# Fitting a nanobody to an anti-sigma factor antagonist

Let's begin with the surface our nanobody covers. The target is an anti-sigma factor antagonist from Thermotogota, and the site is a patch of helices and adjoining loops, where leucines, isoleucines and a methionine lie among polar and charged side chains.

Here is the target: MNDLKIQSKTEEKRVIVYISGDIDAYHSPKLKEEMDTFVNGELSDIALDLSDVPYIDSAGLGTLVSILRETRNAKKALKLVGLRQNIKRIFEMTRLDKIFDVYDTLEESAVGNKRVGGSY

And here is the starting nanobody: QVQLQESGGGLVQAGGSLRLSCAASGSIFNLIVMGWYRQAPGKQRELVAHSFPEWLTMYADSVKGRFTISRDNAKNTVYLQMNSLKPEDTAVYYCNAIDLGRGGRLSEYWGQGTQVTVSS

This is the structural model for those sequences.
Amino acid sequence: MNDLKIQSKTEEKRVIVYISGDIDAYHSPKLKEEMDTFVNGELSDIALDLSDVPYIDSAGLGTLVSILRETRNAKKALKLVGLRQNIKRIFEMTRLDKIFDVYDTLEESAVGNKRVGGSY
Amino acid sequence: QVQLQESGGGLVQAGGSLRLSCAASGSIFNLIVMGWYRQAPGKQRELVAHSFPEWLTMYADSVKGRFTISRDNAKNTVYLQMNSLKPEDTAVYYCNAIDLGRGGRLSEYWGQGTQVTVSS
């Protein structure tokens, strides 16, 4: 099960993008291309559910950083949800957890959604 | 398996500049992060700058606008250009590198440190 699969669901004020499979050098071009459509889409809050991603390599990390830059340039929020422990450890050791908005659950990311992307 | 060799430290008057270098050698697979930390007497080691994939950089707030990190990928070398130095920049500066190996194995490396002393 290494093939990358991407599905999305629109909620009231955000798009949730479900990723399964490996985010590596082979799959990163497809991930970037698909994410460009969401970055250029209507909603300004993007939750990327990574709970079914068992593996990320350095090319995959670079692609996530590139996507983050594009979402910030578009004045949008990107939230990472459900990192598995092996991947969470990579983020912690590289300090990428200080750059990305990381949440354990979609519910938690929805609270941040209202604070980041919505009026109050 | 990876060795980090720092150079460029020394004594400088406030307002001056230094350029630190750190060369990585050995069994390198994929250096996803190269960067600099510093530790002043009586303080914990703190991040100064990281160079991430896709040319993303991260700086501590205290050095933004004064320090610039850069990489020479052909030489596996990272540089820290330090301008407008202040006495509070006095510390031992450590090179840090993270190699993400085949199969996702994460390895973190540290240099021996180089002393930077900024006199008032």
């Amino acid at each position: 099960m290494n093939d990358l699969k991407i599905q999305s669901k629109t909620e009231e004020k955000r798009v949730i993008v479900y990723i399964s499979g490996d985010i590596d050098a082979y799959h990163s071009p497809k991930l970037k291309e698909e994410m460009d459509t969401f970055v250029n889409g209507e909603l300004s809050d993007i939750a990327l559910d990574l709970s079914d991603v068992p593996y990320i390599d350095s090319a995959g990390l670079g692609t996530l950083v590139s996507i983050l830059r594009e979402t910030r340039n578009a004045k949008k929020a990107l939230k990472l949800v459900g990192l598995r422990q092996n991947i969470k450890r990579i983020f912690e050791m590289t300090r990428l957890d200080k750059i990305f908005d990381v949440y354990d659950t979609l519910e938690e990311s929805a609270v941040g959604n209202k604070r980041v992307g919505g009026s109050y | 398996q990876v060795q980090l060799q720092e150079s460029g430290g020394g004594l400088v008057q406030a307002g001056g500049s230094l350029r630190l270098s750190c060369a990585a050698s050995g069994s390198i697979f994929n250096l996803i992060v190269m960067g600099w930390y510093r530790q002043a007497p009586g303080k914990q080691r703190e991040l100064v700058a990281h160079s991430f994939p896709e040319w993303l950089t991260m700086y501590a707030d205290s050095v933004k606008g004064r320090f610039t990190i850069s990489r020479d990928n052909a030489k596996n070398t990272v540089y820290l250009q330090m301008n407008s130095l202040k006495p509070e920049d006095t510390a031992v500066y450590y090179c840090n590198a993270i190699d993400l190996g085949r199969g996702g194995r994460l390895s973190e490396y540290w240099g021996q440190g180089t002393q930077v002393t900024v006199s008032s």

Every structure and binding effect here is computed rather than measured. Numbering runs sequentially along each chain, with no antibody scheme.

At the start, the binder's CDR1 lies against target Ser58 and Thr94. CDR2 covers target Val65, Leu96 and Ile99, while CDR3 reaches Asp57, Ile90 and Met93. All changes are in the binder, and we compare each mutant with the best design so far, which I'll call the reference.

## 1. I98D + G103S

In the I98D + G103S mutant, the predicted interaction is weakened. Both positions are in CDR3, where Ile98 rests on target Thr94 and Gly103 grazes target Tyr55. The mutant cannot be placed reliably, so we have no new contacts to inspect. Perhaps a carboxylate is unwelcome where the isoleucine sat.

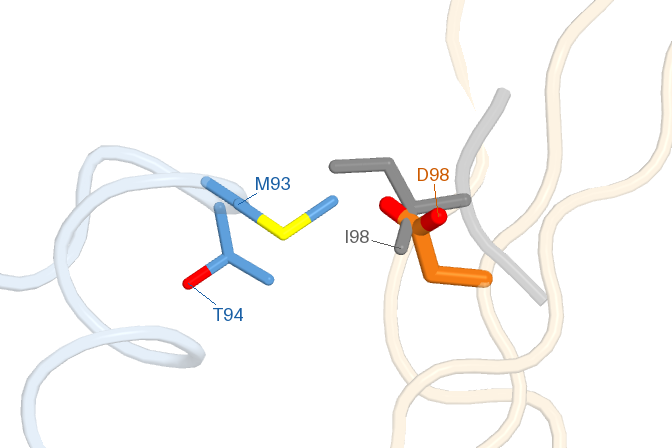
I98D beside target Met93 and Thr94, with the old side chain gray, the new one orange and target residues blue. Throughout, dashed lines are the polar contacts of just the one model drawn; the text counts only contacts that most of the models share.

## 2. N30L + V33L + F52P + L106F

The set N30L + V33L + F52P + L106F is predicted to underperform the reference. It removes the Asn30 side chain that hydrogen-bonds to target Ser58, and the Phe52 ring that lies on target Leu96 and Ile99. It also enlarges two packing residues. No dependable binding geometry emerges, and any of these changes could be responsible.

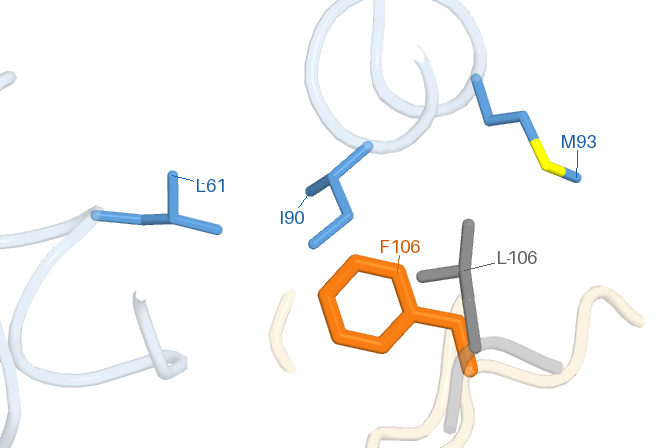
L106F near target Leu61, Ile90 and Met93, with the mutant laid onto the reference pose.

## 3. F52D + P53A + I98P + L100Q

For F52D + P53A + I98P + L100Q, the computed affinity declines. In the reference, Phe52 covers hydrophobic residues, Ile98 meets target Thr94, and Leu100 leans on target Asp57 and Ser58. The mutant's placement is uncertain, but exchanging these greasy side chains for an acid, a proline and an amide plausibly costs packing.

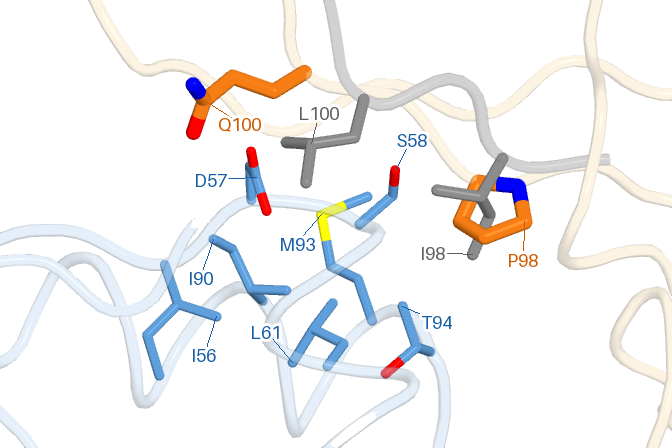
L100Q and I98P overlaid on the reference pose, near target Asp57, Ser58, Met93 and Thr94.

## 4. E54L + G104K

With E54L + G104K, the complex is expected to form less readily. Glu54 in CDR2 has a backbone hydrogen bond to target Arg69, and Gly104 in CDR3 only brushes target Tyr55. Leucine could in principle keep that bond, and without a trustworthy mutant structure, the contacts leave this loss unexplained.

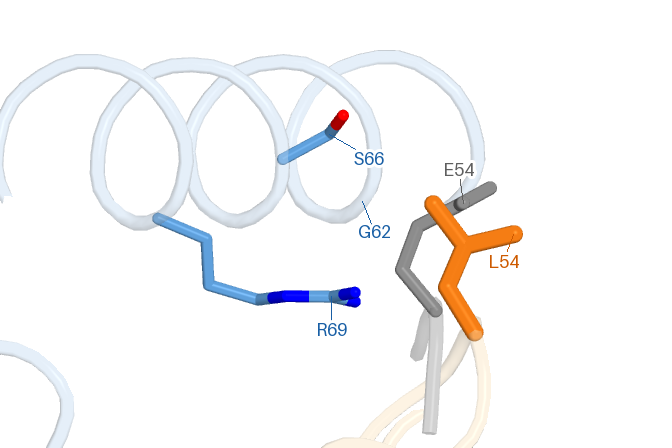
E54L superimposed on the reference pose, with target Gly62, Ser66 and Arg69.

## 5. F52Y + L56K + L106I

The F52Y + L56K + L106I mutant is predicted to be a worse binder than the reference. Phe52 and Leu56 of CDR2 share target Ile99, while Leu106 of CDR3 covers target Ile90 and Met93. The mutant finds no convincing pose. I suspect the lysine's charge on a hydrophobic surface, but we can't separate the changes.

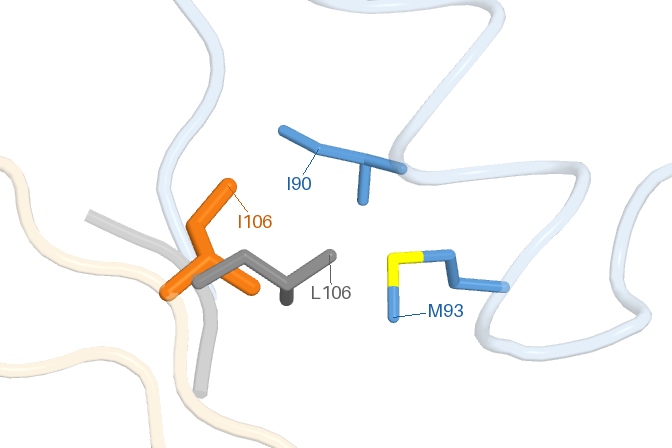
L106I beside target Ile90 and Met93, with the mutant placed on the reference pose.

## 6. N30S + V33I + L106F

Modelled with the target, N30S + V33I + L106F looks like a weaker binder. It shortens the binder's hydrogen-bonding partner for target Ser58 and adds bulk at positions facing target Thr94, Ile90 and Met93. Crowding is possible, as in mutant 2, though the structure is too uncertain to show it.

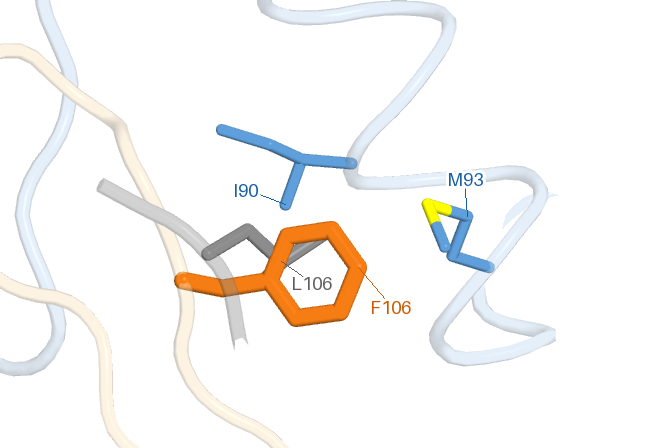
L106F with target Ile90 and Met93.

## 7. P53S + I98K

In the P53S + I98K mutant, the predicted interaction is strengthened. The binder shifts, and Lys98 lies against target Met93, whereas Ile98 met Thr94. Ser53 gives up proline's faint contacts. Elsewhere, binder Leu47, His50 and Trp55 gain packing against target Arg95, Thr94 and Gly62, respectively.

Lysine's long hydrocarbon stem can pack while its charge stays in water, and losing proline may let CDR2 settle. Either could matter, and both go forward in our new reference.

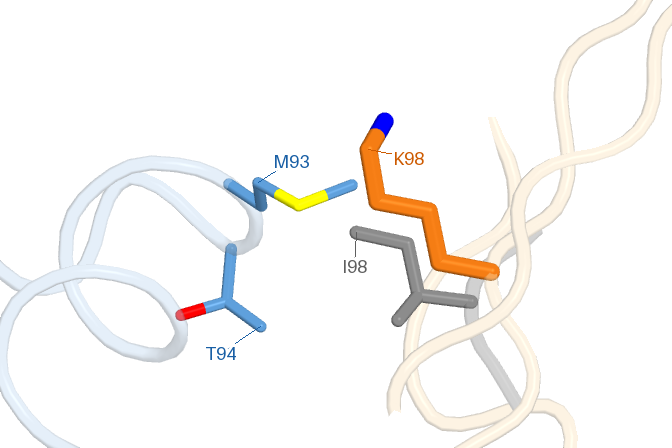
I98K next to target Met93 and Thr94.

## 8. K98R + G103A

The pair K98R + G103A falls short of the reference in the prediction. Arg98 stays on target Met93 and adds a hydrogen bond to its backbone, while Ala103 skims target Tyr55 as glycine did. Binder Trp55 gains target Val65, but His50 loses both its hydrogen bond and its packing with target Thr94. A new bond, it seems, can cost more elsewhere than it brings.

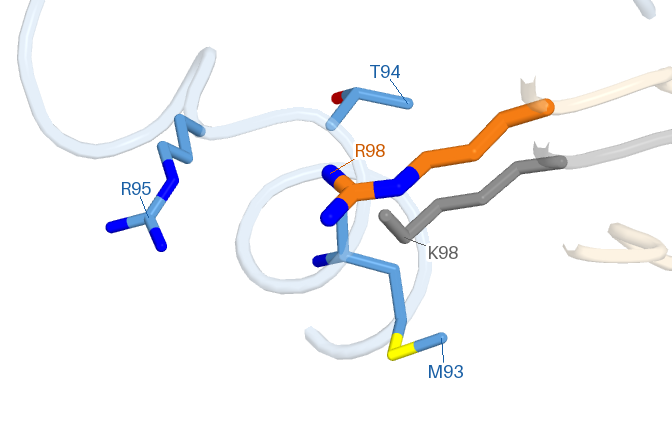
K98R alongside target Met93, Thr94 and Arg95.

## 9. L56Q + K98Q + G103R + L106T

For L56Q + K98Q + G103R + L106T, the predicted affinity declines sharply. In the reference, Leu56 touches target Ile99, and Lys98 and Leu106 share target Met93. We get no reliable arrangement for the mutant, but making both leucines polar probably weakens hydrophobic contact in two loops at once.

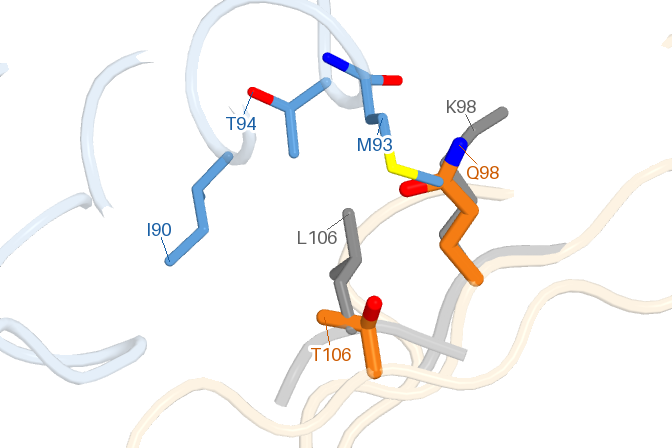
L106T and K98Q laid onto the reference pose, near target Ile90, Met93 and Thr94.

## 10. F52Y + L100I + G103T

With F52Y + L100I + G103T, the complex is expected to form far more readily. Tyr52 keeps the ring against target Thr94 and Leu96, trades Leu61 for Ile99, and adds a hydrogen bond to the Thr94 backbone. Binder Ile100 keeps target Asp57, reaches Leu61 and Ile90, and makes a backbone hydrogen bond to Ser58. Binder Thr103 remains peripheral.

Tyrosine seems suited to a greasy patch with a backbone group within reach. Remember, though, that it also appeared in unsuccessful mutant 5, so context matters. All three changes enter the reference.

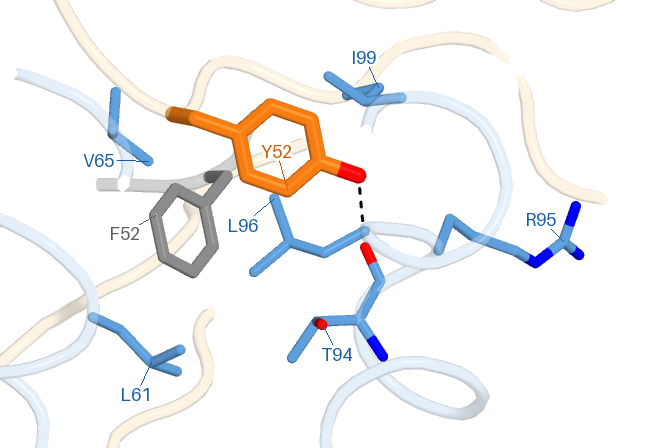
F52Y among target Leu61, Thr94, Leu96 and Ile99.

## 11. N30T + S53A

The N30T + S53A mutant is predicted to bind about as well as the reference. Thr30 rests against target Ser58, where Asn30 made a backbone hydrogen bond, and Ala53 loses a glancing touch on target Val65. Both positions appear tolerant of these changes, and we keep the existing reference.

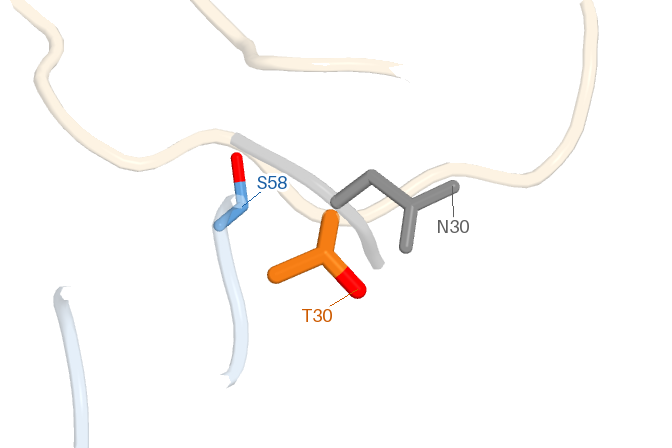
N30T beside target Ser58.

## 12. Y52V + L56M + T103L

Modelled in the complex, Y52V + L56M + T103L appears to be a much weaker binder. Val52 retains only target Leu96, losing Ile99 and both the packing and the hydrogen bond at Thr94. Binder Met56 and Leu103 keep their predecessors' partners, which makes the missing tyrosine the likeliest cause.

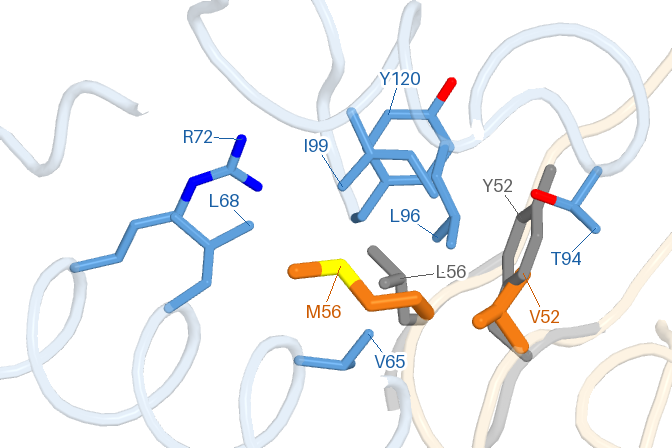
L56M and Y52V with target Val65, Thr94, Leu96 and Ile99.

## 13. Y52S + L56P + R102Y

In Y52S + L56P + R102Y, the predicted interaction is greatly weakened. The binder moves: Ser52 has no lasting contact, and Pro56 meets target Tyr120 instead of Val65 and Ile99. In CDR3, Tyr102 lacks the backbone hydrogen bond that Arg102 made to target Tyr55. Much of CDR2's hydrophobic footing seems to be gone.

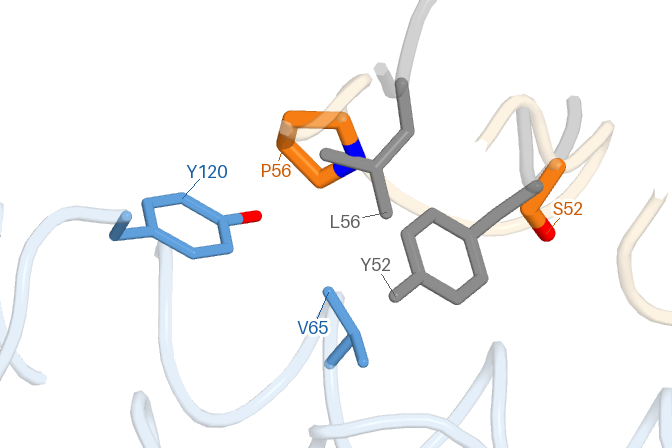
Y52S and L56P near target Val65 and Tyr120, with the old binder laid onto the new pose.

## 14. H50Y + G104P

The pair H50Y + G104P is computed to underperform the reference. Tyr50 still lies against target Arg95 but lacks histidine's hydrogen bond to the Thr94 backbone. Pro104 presses more closely on target Tyr55, yet binder Gly101 loses its backbone hydrogen bond to that residue. The added packing apparently fails to compensate.

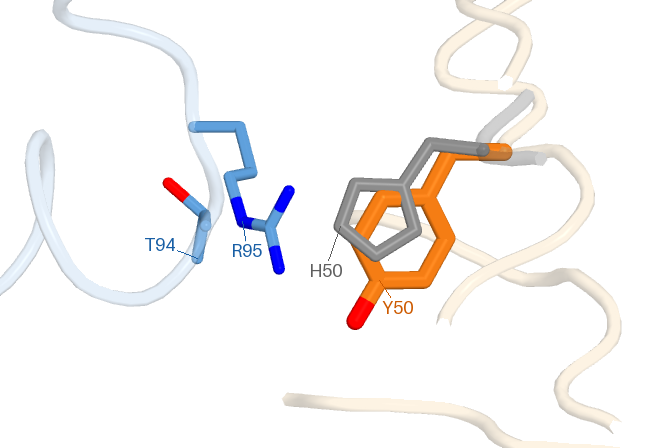
H50Y next to target Thr94 and Arg95.

## 15. V33I + I100E + R102H + G104D

For V33I + I100E + R102H + G104D, the computed affinity drops steeply. The reference's Ile100 sits against target Asp57, Leu61 and Ile90, so a glutamate there would face both a like charge and hydrophobic neighbours. The other CDR3 changes make the loop more negative still. Repulsion is only an inference, since the mutant has no well-defined placement.

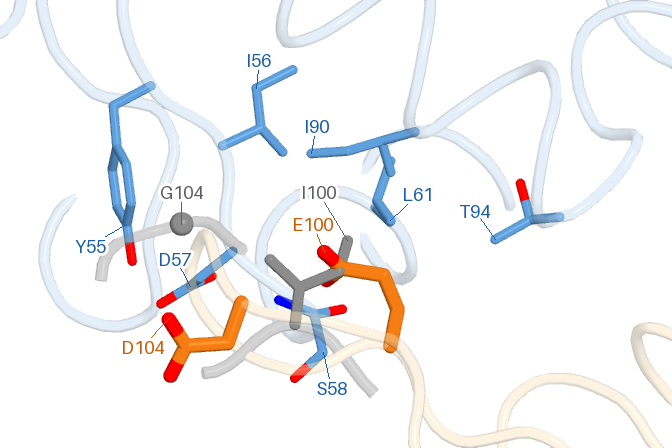
I100E and G104D near target Tyr55, Asp57, Leu61 and Ile90.

## 16. I100K + G101I

With I100K + G101I, the complex is predicted to form less readily. Lys100 keeps target Asp57 and Ile90 and adds a backbone-to-backbone bond with Ser58, but it loses Leu61 and makes no salt bridge to Asp57. Binder Ile101 loses glycine's backbone bond to target Tyr55, perhaps because a branched residue restricts the loop.

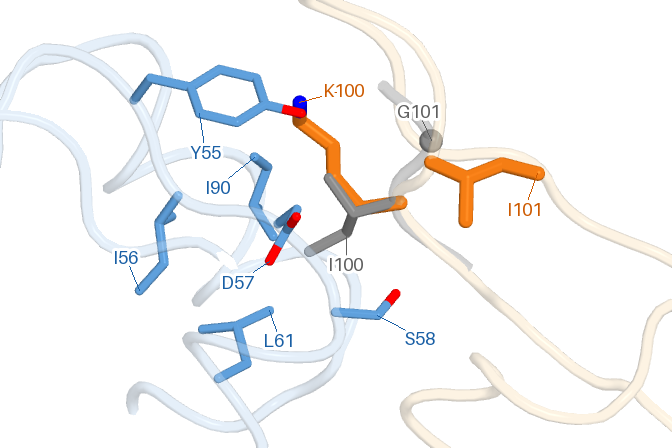
I100K and G101I with target Tyr55, Asp57, Ser58, Leu61 and Ile90.

## 17. N30G + M58E + I100L + T103S

The N30G + M58E + I100L + T103S mutant is predicted to be a better binder than the reference. In CDR2, Met58 lay against target Arg95 and Lys98; Glu58 keeps Arg95 and forms a salt bridge with it. Binder Gly30 and Leu100 give up backbone bonds to target Ser58, while Ser103 stays marginal.

Elsewhere in the binder, His50 and Gly101 lose hydrogen bonds, and Lys98 and Leu106 gain packing on target Met93 and Thr94. The salt bridge is an attractive explanation, but no mutant isolates it. We carry all four changes forward.

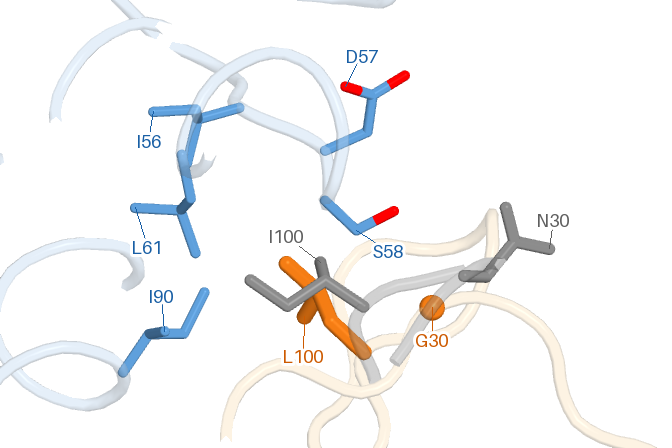
I100L and N30G near target Asp57, Ser58, Leu61 and Ile90.

## What this target wants

Mutant 17 is the best design overall, with a confidently modelled interface and far better predicted binding than the start. Position 100 has returned to leucine, so the net changes are N30G + F52Y + P53S + M58E + I98K + G103S.

Here is its sequence: QVQLQESGGGLVQAGGSLRLSCAASGSIFGLIVMGWYRQAPGKQRELVAHSYSEWLTEYADSVKGRFTISRDNAKNTVYLQMNSLKPEDTAVYYCNAKDLGRSGRLSEYWGQGTQVTVSS

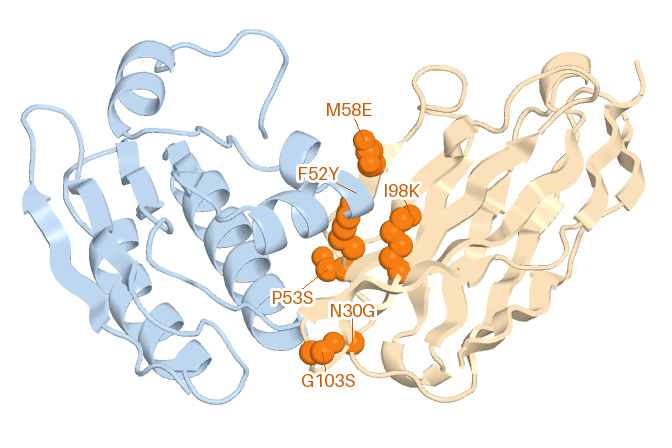
The whole final complex, with the target pale blue, the binder pale orange and side chains that differ from the start as orange spheres.

So what should you take away, remembering that these changes always came in groups? In CDR2, the predictions favor a broad hydrophobic face. Tyr52 covers target Thr94, Leu96 and Ile99 and bonds to the backbone, while Trp55 and Leu56 share target Val65. Alongside them, binder Glu54 and Glu58 pair with target Arg69 and Arg95, and His50 also rests on Arg95. From CDR1, Ile32 and Val33 close in on target Thr94.

In CDR3, the predictions favor Lys98 and Leu106 over target Met93 and Thr94, leucine or isoleucine at 100 against target Ile90, and glycines at 101 and 104, near the backbone bond from Arg102 to target Tyr55. Binder positions 30, 53 and 103 appear to accept several small residues.

Finally, the predictions argue against removing the ring at binder position 52, replacing the leucines at 56 and 106, enlarging Val33, or putting an acid at 98 or either charge at 100. They favor keeping the hydrophobic patch covered and placing acids where a target arginine can meet them.